# A nanobody against a winged helix regulator

The starting design is a 113-residue nanobody that sits against helices of a winged helix-turn-helix transcriptional regulator from an Armatimonadota bacterium.

Target sequence: MNTETVERVASLFGALSNPTRILIVREIIKEPLNVTAVTERLQIGQSSASQHLAVLERVGLIKVTRSGTSRIYEVRGPRVAKMVDTAEEFCIVHGLRGVPDATEMPEDV

Starting nanobody: QVQLQESGGGLVQPGGSLRLSCAASGTIIKYNFMGWYRQAPGKERELVASIGFTGIIYYAESVEGRFTISRDNVKNTLYLQMNSLKPEDTAMYYCRDFRSGSWGQGTQVTVSS

The two are predicted to dock like this:
């Protein structure tokens, strides 16, 4: 793996190192969403949702398209869903622990 | 509220088959990581099989080749087909939704002559 690819992969995982962004991706895997739908499903502020979506778009996990006056976000491709699903399987099968208490650090909501 | 209802357990002879069902409400299992666990008397609950939302499947070594996990997204129901059952498979079987962390109440499987 060359240096450019290593840096790209590290950036991709950096975008997924946030629980809220993982949940946003999981919702967008179900169907393309605009910012309002993301705020409703995640119960977060619009400014927070927009910032998370920008992080995910910048690394290429999601893409944005215009539909009328709305911006619609969707996963870049089916491999995004596979990546998240594989990570979840790994944690479940190997008993890896997530965050011990979900109420400890609500930073980006 | 997520609710999981297992069924299909019972008494069966060695070599027999059973199909367990887990009817879910309050969640759409198509989008969830789902699993079957079992607990024999005096033992800890163990993961038997799991299915991810893209269709990736795991089986415990002790059941691979004999058990098949599947789901019906229309009925919102998870299944475990258990073939070539052995006395060692005797346990309470539980469905789990990993999104909510919810468990069903369990269904007893007893393999005895």
């Amino acid at each position: 793996m060359n240096t450019e690819t290593v840096e790209r992969v590290a950036s991709l995982f950096g975008a997924l190192s946030n629980p809220t962004r993982i949940l946003i991706v999981r919702e967008i895997i179900k169907e393309p969403l605009n910012v309002t739908a993301v705020t409703e499903r995640l119960q977060i502020g619009q400014s927070s949702a927009s910032q998370h979506l920008a992080v995910l778009e910048r690394v290429g996990l999601i893409k944005v398209t215009r539909s009328g006056t709305s911006r619609i976000y969707e996963v870049r491709g089916p491999r995004v869903a596979k990546m998240v699903d594989t990570a979840e399987e790994f944690c479940i099968v190997h008993g890896l622990r997530g965050v011990p208490d979900a109420t400890e650090m609500p930073e980006d909501v | 509220q997520v609710q999981l209802q297992e069924s299909g357990g019972g008494l069966v002879q060695p070599g027999g088959s059973l199909r367990l069902s887990c009817a879910a409400s309050g969640t759409i299992i198509k989008y969830n990581f789902m699993g079957w666990y079992r607990q024999a008397p005096g033992k800890e609950r163990e993961l038997v099989a799991s299915i991810g939302f893209t269709g990736i499947i795991y089986y415990a070594e002790s059941v691979e080749g004999r058990f098949t996990i599947s789901r019906d997204n229309v009925k919102n129901t998870l299944y475990l087909q258990m073939n070539s059952l052995k006395p060692e498979d005797t346990a309470m079987y539980y469905c789990r939704d990993f999104r909510s962390g919810s468990w069903g109440q369990g269904t007893q499987v007893t393999v005895s002559s």

Positions are numbered sequentially along each chain, with no antibody scheme. The structures and changes in binding described here are all predicted, not measured.

CDR2 lies at the centre. Its F53 nestles among target residues R26, I29, A81, V84 and D85, its T54 hydrogen-bonds to D85, and its I56 and Y58 continue along the helix toward the target's V93. From CDR1, Y31 meets the target's R26 and K30, while F33 covers E88, E89 and I92. From CDR3, F98 also rests on I92, and R99 forms a salt bridge with the target's E27.

Each design is compared with the best so far, called the parent. Edited positions are always the nanobody's.

## CDR2 and its neighbours

Changing I to D at position 28 and I to T at position 56 leaves the ranking about level. Neither residue at 28 holds a steady contact. I56 lies against the target's K82, D85, T86 and E89, whereas threonine hydrogen-bonds to K82 and D85 as the nanobody repositions. Polar bonds may offset the lost packing. The parent stays.

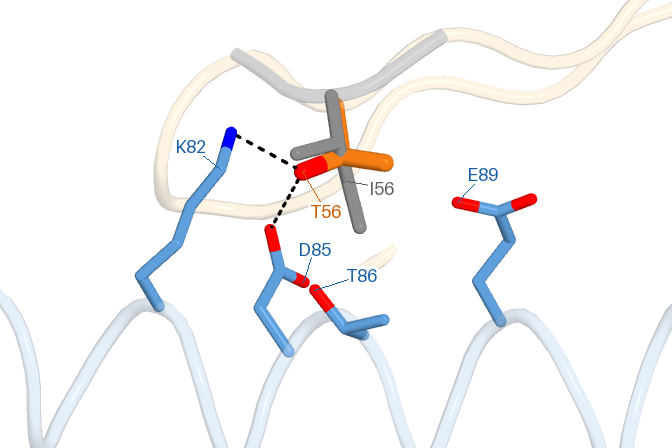
I to T at 56 near target K82, D85, T86 and E89, with the old binder laid onto the new pose (old side chain gray, new orange, target blue). Each close-up shows one of several predicted models, with close polar atoms joined by dashes; some don't hold up in repeat predictions, and the text doesn't count them.

With F to L at position 53, the design is predicted to bind more weakly. The ring reaches both the R26–I29 stretch and the A81–D85 stretch of the target, but the leucine version cannot be placed reliably. A smaller, branched side chain probably fills that space less well.

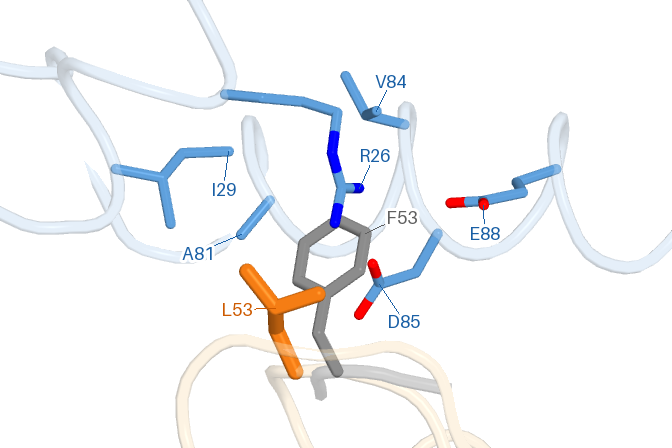
F to L at 53 among target R26, I29, A81, V84 and D85.

T to K at position 54, together with F to M at position 98, ranks lower. The parent has a compact hydroxyl group at the target's D85 and a ring on I92. The new pose is too uncertain to show whether lysine pairs with the aspartate, or which edit is responsible.

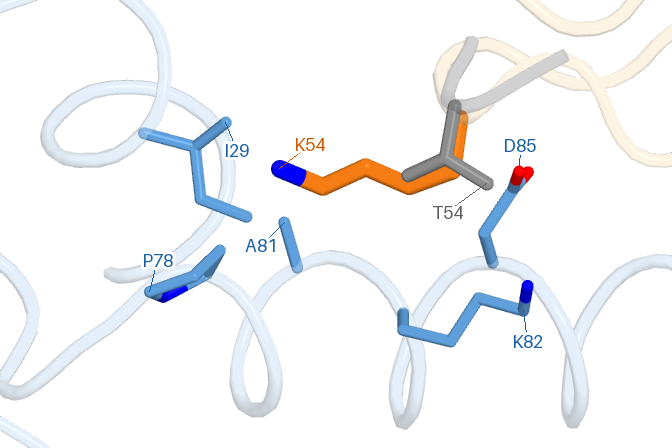
T to K at 54, laid onto the earlier pose, near target A81, K82 and D85.

For F to I at position 33 with F to D at position 98, the predicted effect is negative. Both rings that meet the target's I92 are gone, and no dependable pose emerges. Aspartate seems a poor partner for that nonpolar side chain, though it is not tested alone.

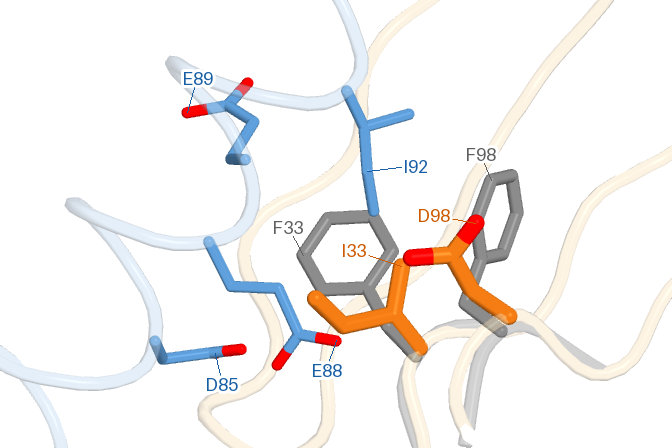
F to I at 33 and F to D at 98, laid onto the earlier pose, near target E88, E89 and I92.

Pairing F to K at position 33 with T to Y at position 54 gives what is expected to be a weaker binder. Lysine could in principle suit the target's E88 and E89, while tyrosine may be too bulky for threonine's place beside D85. The placement is too doubtful to check either idea.

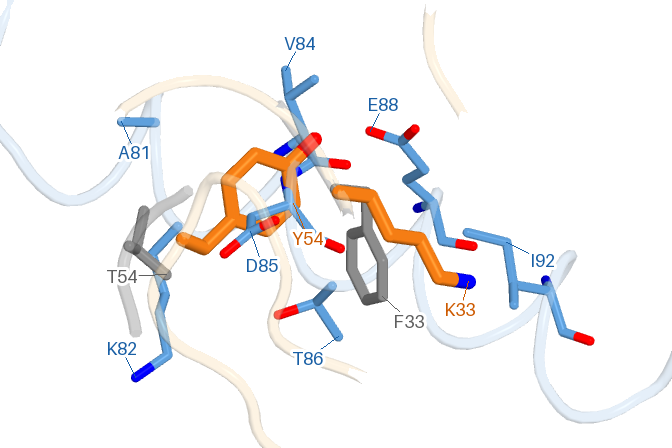
F to K at 33 and T to Y at 54, laid onto the earlier pose, near target K82, D85, E88 and I92.

## CDR1, CDR3 and the flanks of the site

Y to W at position 31 is predicted to bind more tightly. Like tyrosine, tryptophan lies against the target's K30 and hydrogen-bonds to R26 through the backbone. Its broader ring may cover the lysine's hydrocarbon stem better. The gain comes even though nanobody F53 loses target A81 and nanobody R99 loses its salt bridge. This design becomes the parent.

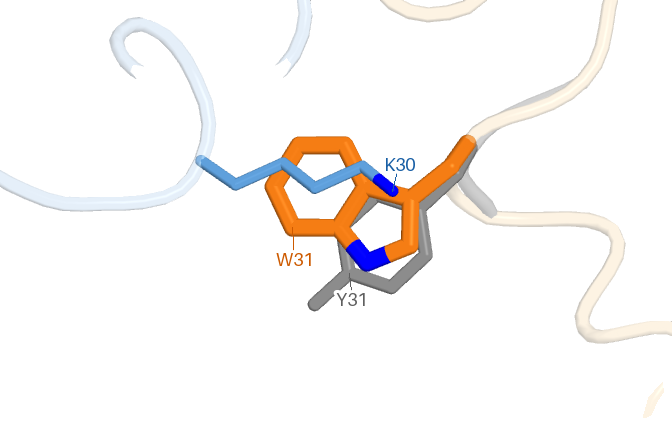
Y to W at 31 beside target K30, with the old binder laid onto the new pose.

Combining T to F at position 54 with F to W at position 98 ranks far lower. Both side chains grow, and phenylalanine cannot reproduce threonine's side-chain hydrogen bond to the target's D85. Crowding is plausible, but there is no trustworthy pose to confirm it.

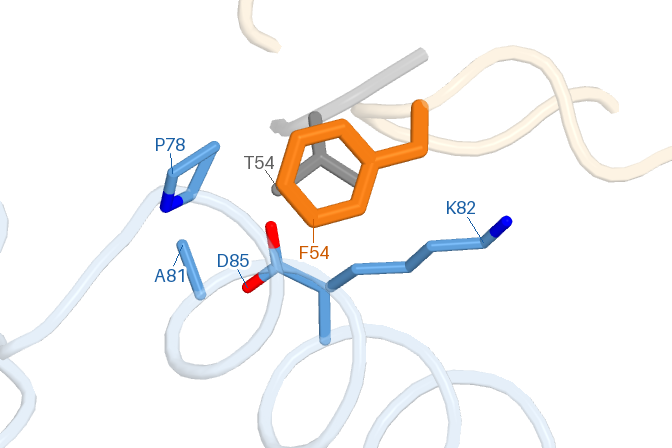
T to F at 54 near target P78, A81, K82 and D85.

F to L at position 33 has essentially no predicted effect. Leucine keeps the target's E88 and I92 but lets go of E89, while the nanobody resettles and its F53 gains contact with target V84. A ring at 33 appears dispensable, though the edit is not kept.

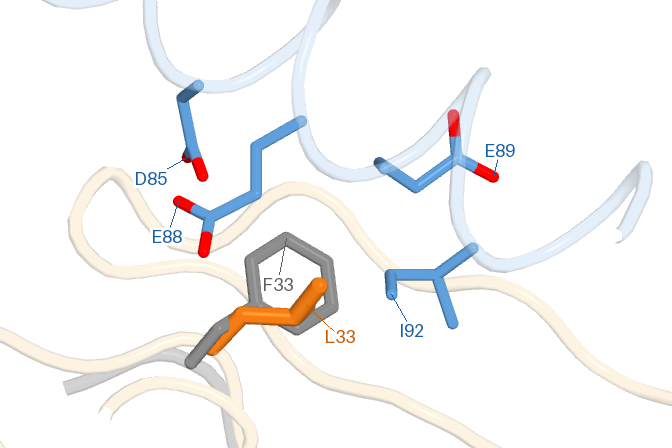
F to L at 33 beside target E88, E89 and I92.

The design with I to L at position 56 and R to W at position 99 ranks higher. Leucine trades the target's K82 for T86 while keeping D85 and E89. Arginine had been left near the like-charged target K30, whereas tryptophan lies against L23, R26 and E88 and hydrogen-bonds to E88. The binder also moves, bringing its F53 against target A81 and V84. Less repulsion and more buried surface could explain the gain, but credit belongs to the pair. Both edits enter the parent.

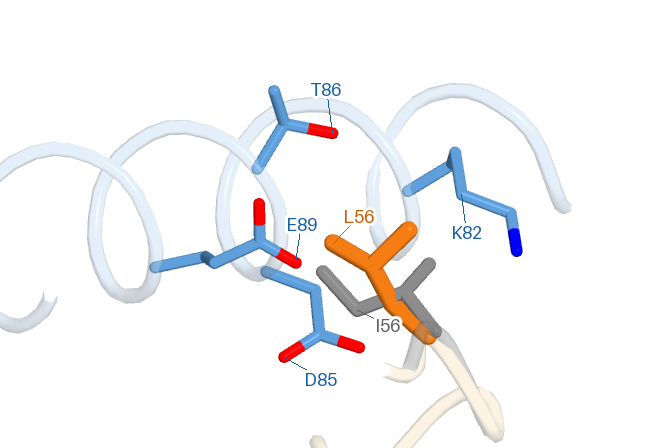
I to L at 56 along target K82, D85, T86 and E89.

## The aromatic positions and nearby loop residues

After F to W at position 53, the predicted effect is negative. Tryptophan adds hydrogen bonds to the target's D85 and E88 but loses the contact with R26. Given the leucine result, this spot seems to reward a particular shape more than size or extra bonds.

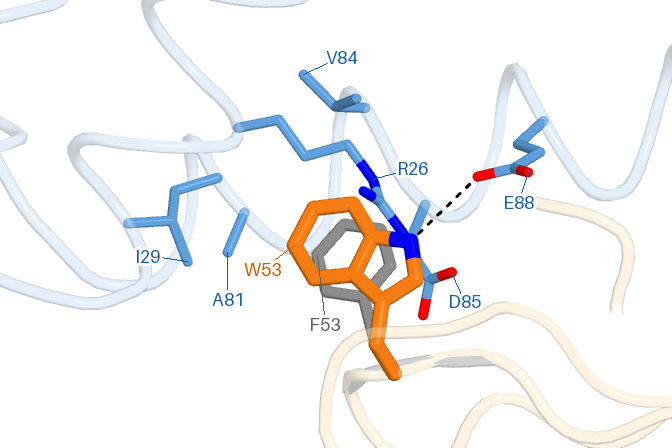
F to W at 53 among target R26, I29, V84, D85 and E88.

F to G at position 33 is expected to make a much weaker binder. It removes the side chain that covers the target's E88, E89 and I92, and the model no longer settles on a convincing complex.

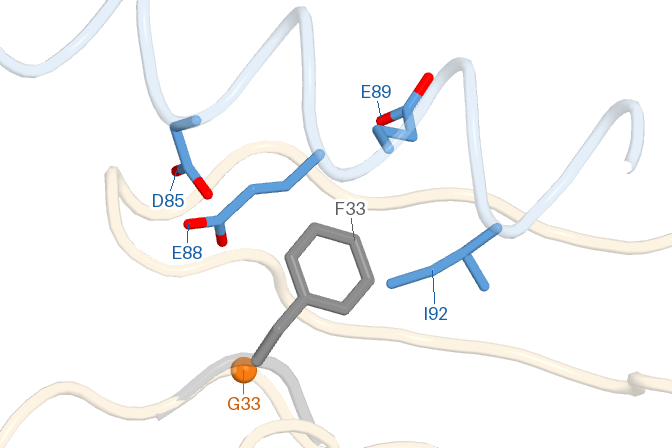
F to G at 33, laid onto the earlier pose, near target E88, E89 and I92.

On its own, I to D at position 28 ranks about the same as the parent. The binding geometry changes, but neither side chain engages the target consistently. The edit is set aside.

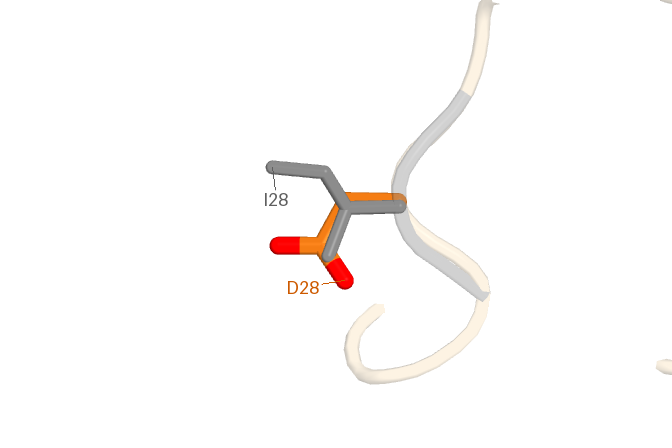
I to D at 28, with the old binder laid onto the new pose and no target residue close enough to draw.

G to K at position 55 plus F to S at position 98 is predicted to bind far more weakly. Lysine, like glycine, only grazes the target's D85. In the altered pose, serine merely brushes E88 and I92, where phenylalanine sat firmly on I92. Losing that nonpolar contact may matter, as may losing glycine's flexibility.

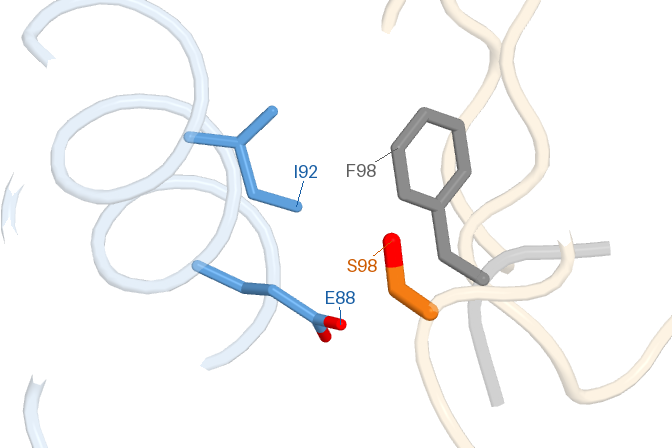
F to S at 98 near target E88 and I92.

When I to D at position 28 is combined with F to G at position 33, the design ranks higher. Neither new residue makes a lasting contact, and F33's hold on the target's E88, E89 and I92 is gone, so the contacts do not explain the result. On this same parent, one edit alone was neutral and the other strongly unfavourable. They are carried forward together.

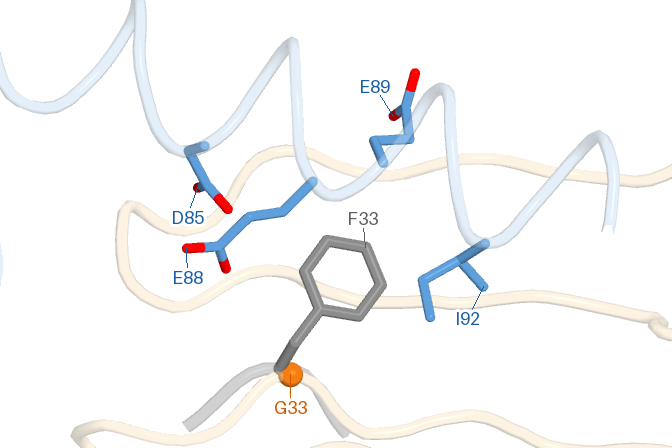
F to G at 33 near target D85, E88, E89 and I92.

## Along CDR2, from 53 to 58

F to Y at position 53 with I to T at position 57 ranks lower. Tyrosine gains a hydrogen bond to the backbone of the target's D85 but gives up I29, A81 and V84, suggesting that a hydroxyl sits awkwardly among these nonpolar residues. Both residues at 57 only skim target E89.

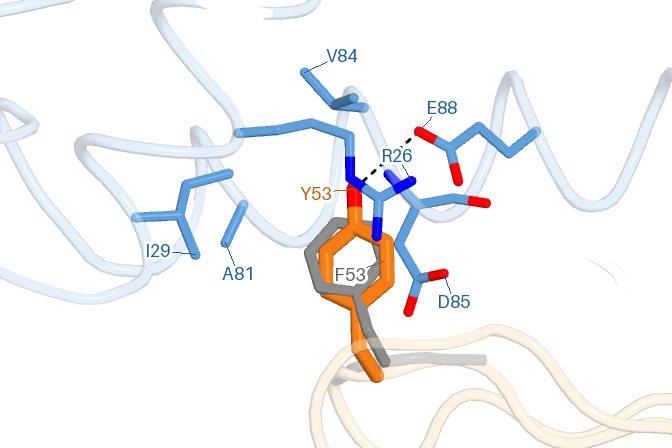
F to Y at 53 among target R26, I29, A81, V84 and D85.

Making F to Y at position 53 alongside L to Y at position 56 has a strongly negative predicted effect. Two larger, more polar side chains replace those flanking the target's D85. They may not fit together, but the pose is too uncertain to say.

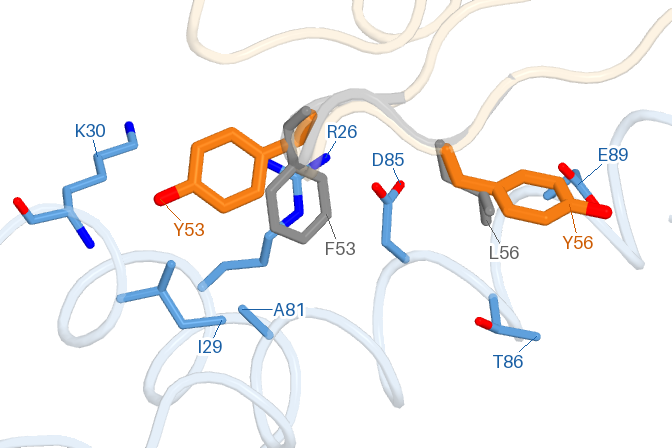
F to Y at 53 and L to Y at 56, laid onto the earlier pose, near target I29, D85, T86 and E89.

Y to H at position 58 with F to L at position 98 is expected to be a weaker binder. Histidine keeps the target's V93 and adds E89, and leucine still meets I92. Smaller side chains may cover this nonpolar patch less fully, although the contacts show no obvious loss.

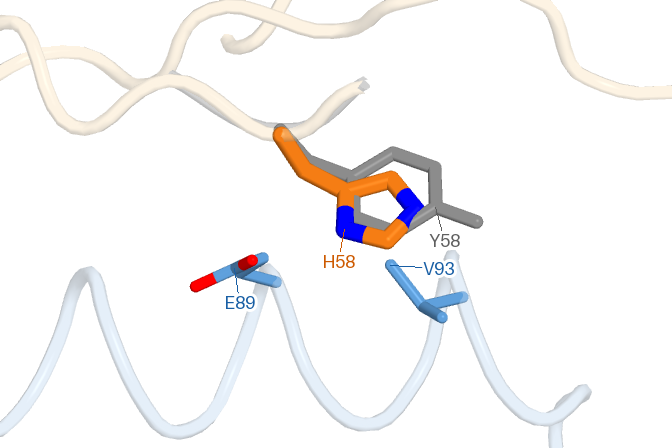
Y to H at 58 beside target E89 and V93.

## The resulting complex

The best design carries D28, W31, G33, L56 and W99. It ranks far higher than the start, with a moderately confident predicted interface. Here its W99 retains only the contact with target L23, its framework L47 joins Y58 at target V93, and its T54 hydrogen-bonds to both K82 and D85.

Best design: QVQLQESGGGLVQPGGSLRLSCAASGTDIKWNGMGWYRQAPGKERELVASIGFTGLIYYAESVEGRFTISRDNVKNTLYLQMNSLKPEDTAMYYCRDFWSGSWGQGTQVTVSS

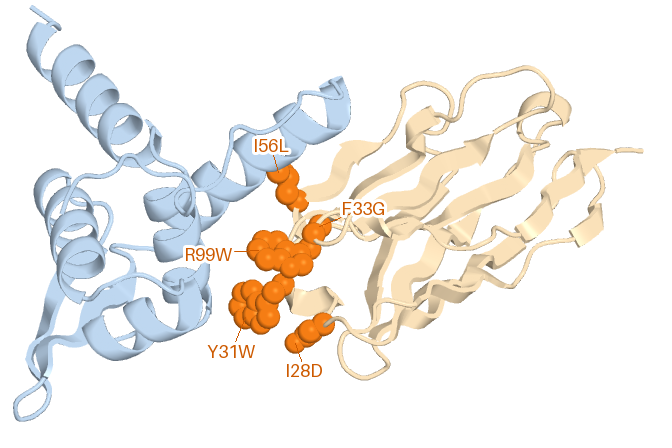
The whole final complex, with the target pale blue, the binder pale orange and side chains that differ from the start as orange spheres.

## What this target wants

The predictions favour phenylalanine at nanobody position 53, between the target's I29, A81 and V84, and a small hydrogen-bonding threonine at 54 beside K82 and D85. Around that centre, they favour broad rings: W31 against target K30, Y58 against V93 and F98 against I92. Leucine at 56 and tryptophan at 99 are favoured as a pair, covering the target's D85–E89 stretch and L23.

They argue against leucine, tryptophan or tyrosine at 53, long or bulky residues at 54, and replacing F98, although only leucine and tryptophan at 53 were tested in isolation. Extra hydrogen bonds at 53 do not appear to repay lost packing. Position 33 depends on context: leucine is tolerated, but glycine is favoured only in the company of D28.